# Shaping a minibinder for a Helcococcus glutaredoxin domain-containing protein

The starting design is a 64-residue helical minibinder that rests against a glutaredoxin domain-containing protein from Helcococcus, using helix 1, helix 3 and a C-terminal loop.

Target sequence: MIKMYGTMICSTTVKADKILRKNKVEVEYIDVTANMTNMKEFLKLRDTRSEFDQIKANGKAGFPTFLLDDGSILFDVYQLEGVTEKLEEDVEREKQKEIEARAPQCCRF

Starting binder: SSSSSERDERVFKKMMKFLRKNGKKDIKKLMEMMKQQPGVSKEFKEKFEEFLELLENEEFPDDQ

On binder helix 1, F12 lies against target T33, N35, M36 and M39, while E9 hydrogen-bonds to the backbone of target M36 and R20 to target T33. On helix 3, F51 covers target V32, T33 and M39, and K47 forms a salt bridge with target D47. Binder loop residues 58 to 61 run past target I9, C10, S11, A61 and F63.

Every structure and outcome here is a computed prediction, not a laboratory measurement. Each round mutates the best binder so far, called the template, and is judged against it.

## The loop and the helical face

Q: In round 1, what happens to binding in the P61V variant?

A: It likely goes up, and the variant becomes the template. Proline touches target C10 and S11; valine contacts target S11 and V14 and makes a backbone hydrogen bond with target I9. Unlike proline, valine has a backbone NH to donate, which may explain the gain.

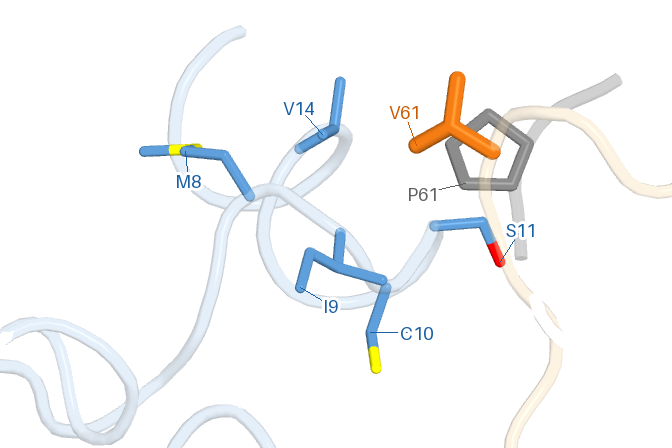
P61V, with the old side chain in gray, the new one in orange, and target residues including I9, S11 and V14 in blue. In every panel, a dashed line is a polar contact in that particular model; a bond that most other predictions lack is treated as absent in the text.

Q: In round 2, the F44Y, L54Q, V61F variant and the template bind about equally. True or false?

A: False; the variant is predicted to bind far worse. Y44 and Q54 add hydrogen bonds to target K40 and R46, respectively, but F61 only grazes the target and loses the backbone bond to its I9. Binder E43 also loses its salt bridge to target K40. Phenylalanine may be too bulky here, though no mutation is tested alone.

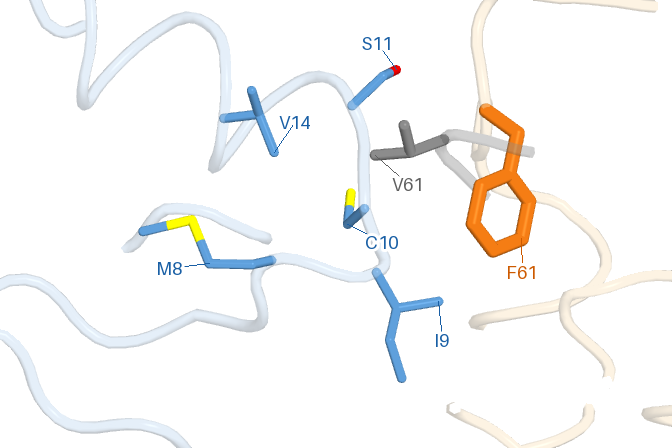
V61F beside target I9, S11 and V14.

Q: In round 3, what do F12N, L54V and E59M do to the strength of the complex?

A: They are predicted to weaken it. V54 and M59 keep their predecessors' contacts, whereas N12 gives up target T33, N35 and M39 and retains only M36. The missing aromatic ring is the likeliest cause.

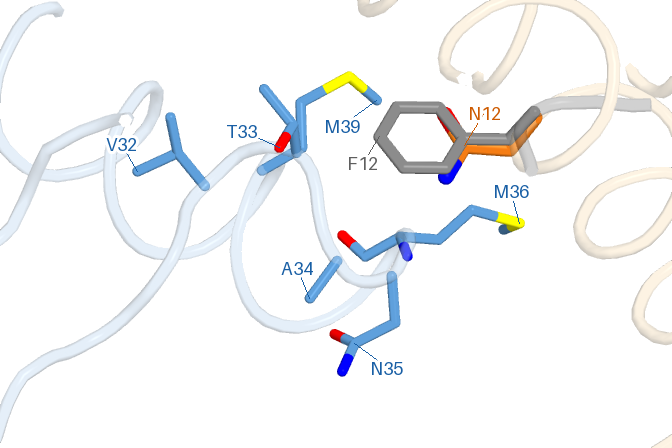
F12N with target T33, N35, M36 and M39.

Q: In round 4, does binding rise after L54W?

A: No, predicted binding falls sharply. Tryptophan keeps leucine's contacts with target R46 and A61 and also reaches target L43 and K60. Elsewhere, some contacts form and others break, including the salt bridge from binder E43 to target K40. The large ring may disturb how helix 3 sits.

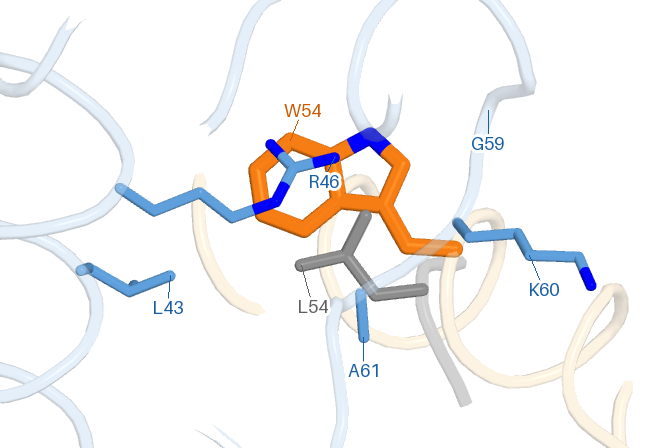
L54W among target L43, R46, K60 and A61.

Q: In round 5, what happens to binding with E59P?

A: It likely stays put, and the template keeps E59. Both residues hydrogen-bond to target S11 through their backbone, which suggests that the glutamate side chain contributes little.

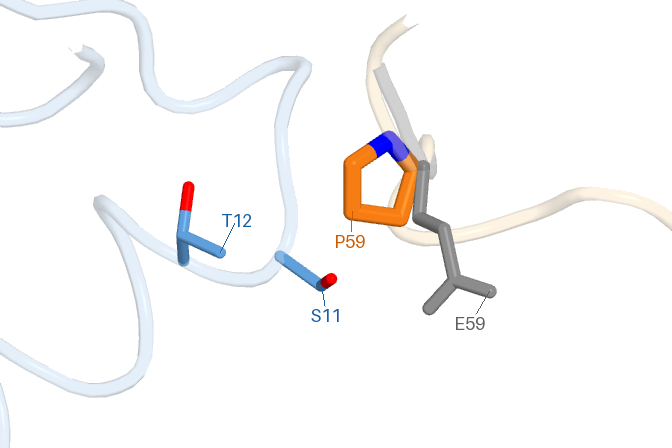
E59P next to target S11 and T12.

Q: In round 6, the E9L, F12N, E59S variant binds about as well as the template. True or false?

A: False; it is predicted to bind far worse. The variant cannot be placed reliably on the target, so its contacts are unknown. In the template, E9 and F12 both rest against target N35 and M36, and replacing them together plausibly unseats helix 1.

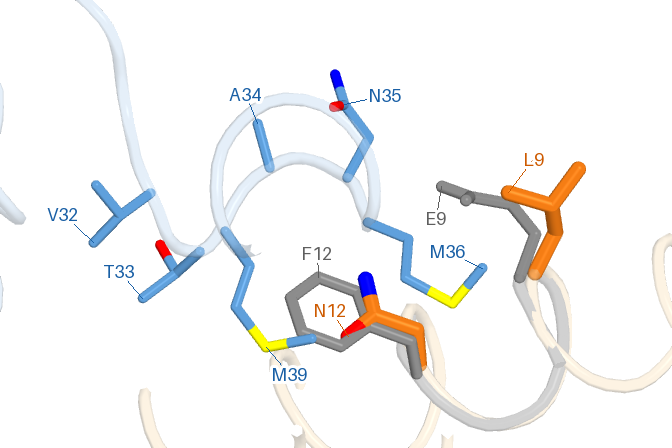
F12N and E9L with target T33, N35, M36 and M39.

Q: In round 7, what does E59R do to the strength of the complex?

A: Nothing notable is predicted, so E59 stays. The backbone bonds to target S11 survive the charge reversal, again suggesting that the main chain does the work here.

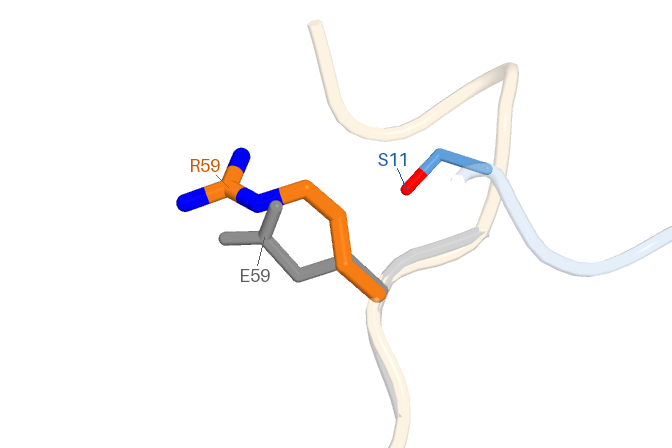
E59R beside target S11.

## The surface around target T33

Q: In round 8, does binding rise after F51G?

A: No, it is predicted to fall. The template's F51 covers target V32, T33, M39 and L43, while glycine merely brushes M39. Removing the ring probably leaves this largely nonpolar patch uncovered, and glycine may also loosen the helix.

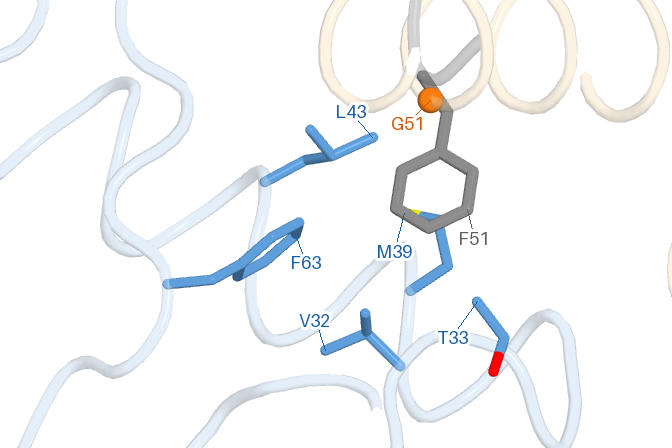
F51G facing target V32, T33, M39 and L43.

Q: In round 9, what happens to binding in the F12A variant?

A: It likely drops a long way. Alanine keeps target M36 but cannot reach target T33, N35 or M39. Binder M16 picks up the last two, apparently without making up the loss. This single mutation supports the suspicion that F12N contributes to the drops in rounds 3 and 6.

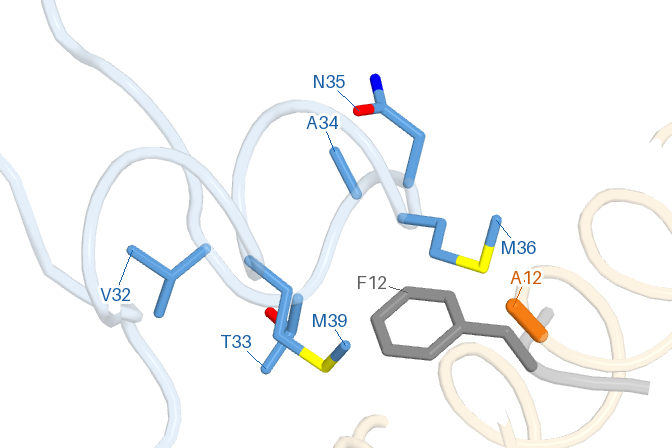
F12A facing target T33, N35, M36 and M39.

Q: In round 10, the M16Y variant and the template bind about equally. True or false?

A: False; its modelled binding is far weaker. Tyrosine keeps methionine's contact with target T33 and adds target I9, but binder R20 loses its hydrogen bonds to T33. The ring, one helical turn from R20, may crowd the arginine out of position.

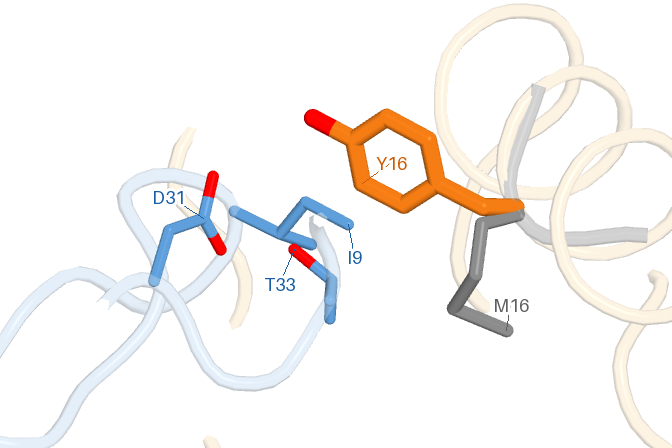
M16Y near target I9, D31 and T33.

## The charged edges and the loop

Q: In round 11, what does K47R do to the strength of the complex?

A: Nothing notable is expected, and the template keeps K47. Arginine, also long and positive, preserves the contact with target L43 and the salt bridge with target D47. The bridge from binder E43 to target K40 disappears at no evident cost, so its loss alone is unlikely to explain rounds 2 and 4.

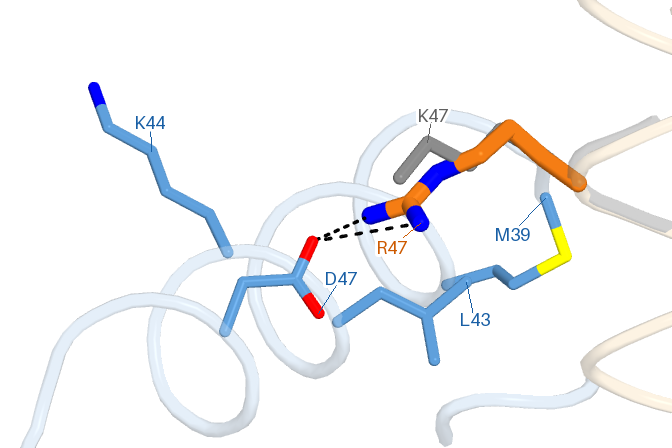
K47R beside target L43 and D47.

Q: In round 12, does binding rise after L55A, E58F and F60G?

A: No, predicted binding falls steeply. A55 lets go of target F63, and G60 of target I9 and C10. F58 touches target T7, I9, A61 and F63 but lacks glutamate's hydrogen bond to the A61 backbone. Binder V61 also loses its backbone bond to target I9, suggesting that the combination displaces the loop.

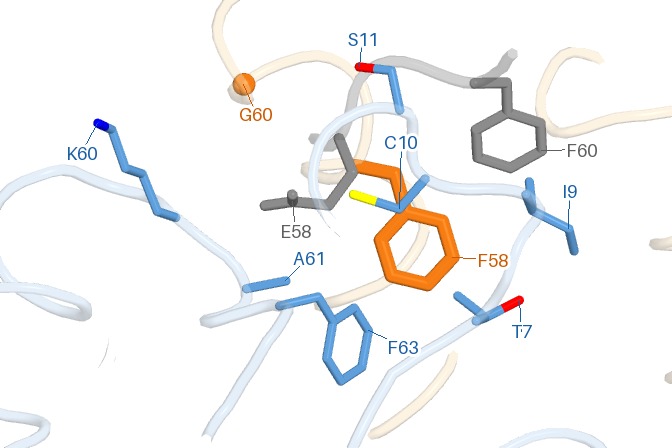
E58F and F60G with target I9, C10, A61 and F63.

Q: In round 13, what happens to binding with R20E, K47R and E59L?

A: It likely goes down. E20 loses arginine's hold on target I9 and T33, and L59 trades the backbone bonds with target S11 for contact with target I9 and C10. R47 keeps lysine's contacts and is neutral alone, so the cost probably comes from one or both of the others.

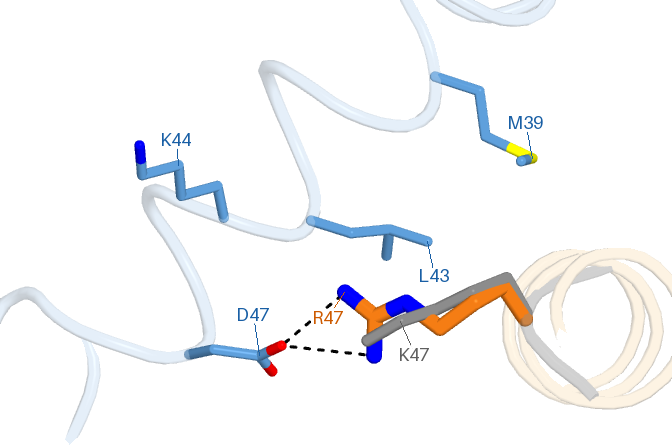
K47R with target M39, L43, K44 and D47.

Q: In round 14, the K13F, E59Q, F60N variant binds about as well as the template. True or false?

A: False; it is computed to bind far worse. F13 leaves target N35, Q59 leaves target S11, and N60 leaves target I9 and C10. Since position 59 tolerates proline and arginine, losing the F60 ring may be what releases the loop, though its effect is not isolated.

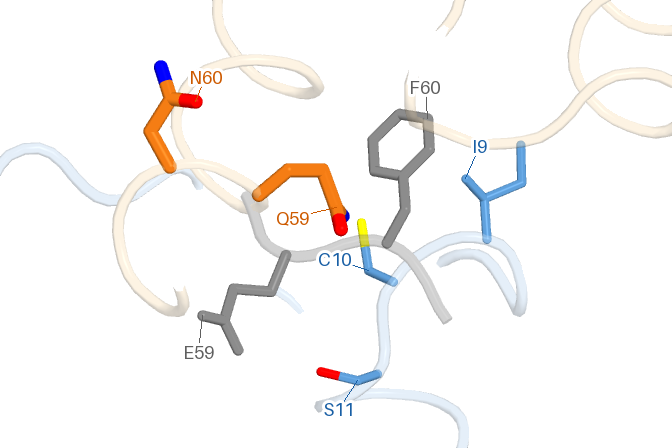
E59Q and F60N with target I9, C10 and S11.

Q: In round 15, what does E50I do to the strength of the complex?

A: The predicted strength hardly moves, so E50 stays. Isoleucine removes a negative charge near target D47 but finds no lasting contact, and binder K47 loses its salt bridge to that aspartate. The effects may cancel, or both may be small.

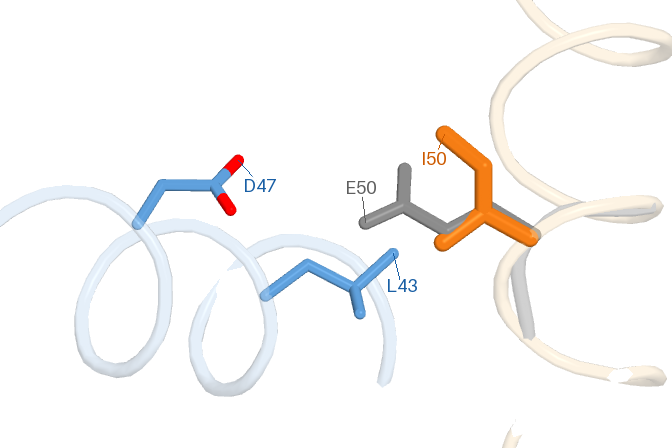
E50I near target L43 and D47.

Q: In round 16, does binding rise after E43Q, E50Y and E58Y?

A: No, a large fall is predicted. Q43 loses the salt bridge to target K40, while Y50 meets target L43 and hydrogen-bonds to target R46. Y58 gives up the hydrogen bond to the backbone of target A61, and its loop neighbours lose some of their hold on target C10, S11 and V14. As in round 12, replacing E58 may unsettle the loop, but neither round tests it alone.

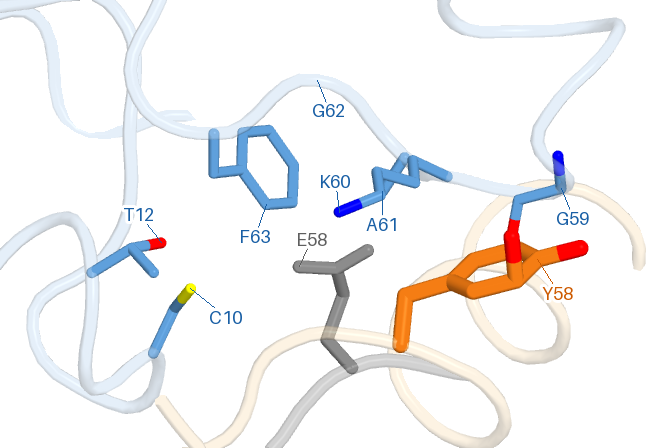
E58Y among target C10, K60, A61 and F63.

## The flanks of the helices

Q: In round 17, what happens to binding with R7Y, M16I and K47D?

A: It likely goes up, and all three mutations enter the template. Position 7 stays out of steady contact, and I16 touches target T33 as methionine does. Binder D47 still meets target L43 but gives up the salt bridge to target D47. Binder E50 gains target L43, while R20 loses its bond to the backbone of target T33 and L55 leaves target F63. These contacts do not explain the gain, and no single mutation can be credited.

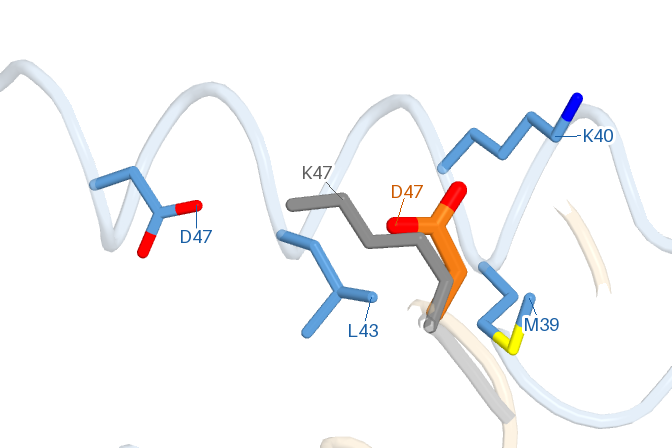
K47D near target M39, K40, L43 and D47.

Q: In round 18, the S2N, M31Q, L54I variant and the template bind about equally. True or false?

A: True, as predicted strengths are similar, and the template is unchanged. Binder positions 2 and 31 make no lasting contact before or after, and I54 keeps leucine's contacts with target R46 and A61.

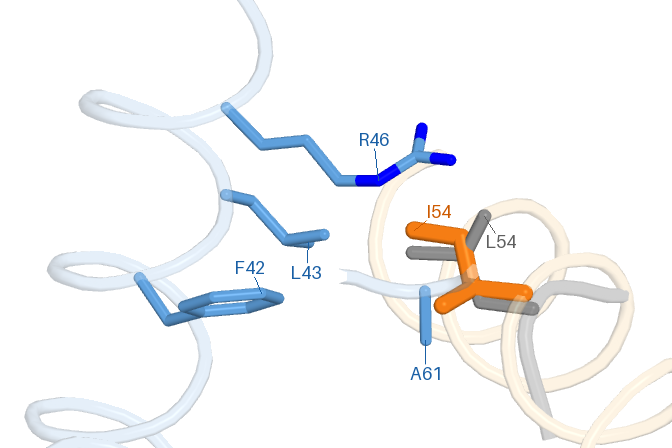
L54I beside target R46 and A61.

Q: In round 19, what does L54I alone do to the strength of the complex?

A: Nothing notable is predicted, so L54 stays. Isoleucine again rests against target R46 and A61. It matches leucine in size and nonpolar character, which may be why it is tolerated where tryptophan is not.

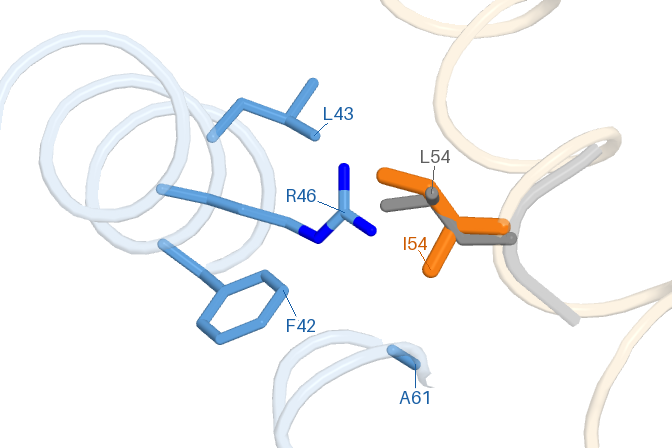
L54I with target F42, L43, R46 and A61.

## The whole interface

The best design is the round 17 template, carrying R7Y, M16I, K47D and P61V. It is predicted to bind far better than the start, with a confidently modelled interface.

Final binder: SSSSSEYDERVFKKMIKFLRKNGKKDIKKLMEMMKQQPGVSKEFKEDFEEFLELLENEEFVDDQ

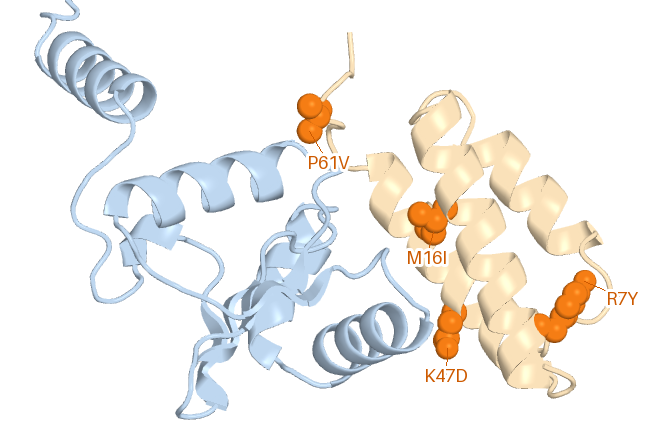
The final complex, with the target in pale blue, the binder in pale orange, and side chains that differ from the start as orange spheres.

The predictions favor large nonpolar side chains, here phenylalanines, at binder positions 12 and 51 to cover the target surface around T33, M36 and M39. Beside them, they favor moderate bulk: isoleucine or methionine at 16, and leucine or isoleucine at 54. Arginine appears to suit position 20, where in the final design it hydrogen-bonds to target T33 and pairs with target D31.

In the binder loop, the predictions favor valine at 61, with its backbone bonded to target I9 and its side chain near target V14. Combined mutations also suggest keeping F60 against target I9 and C10, and E58 bonded to the backbone of target A61. Position 59 accepts varied side chains while its backbone holds target S11, and the salt bridges from binder positions 43 and 47 appear dispensable.

The changes to avoid, by these predictions, are shrinking F12 or F51, putting large rings at 16 or 54 even when they add contacts, and drawing the loop away from target I9, C10 and S11.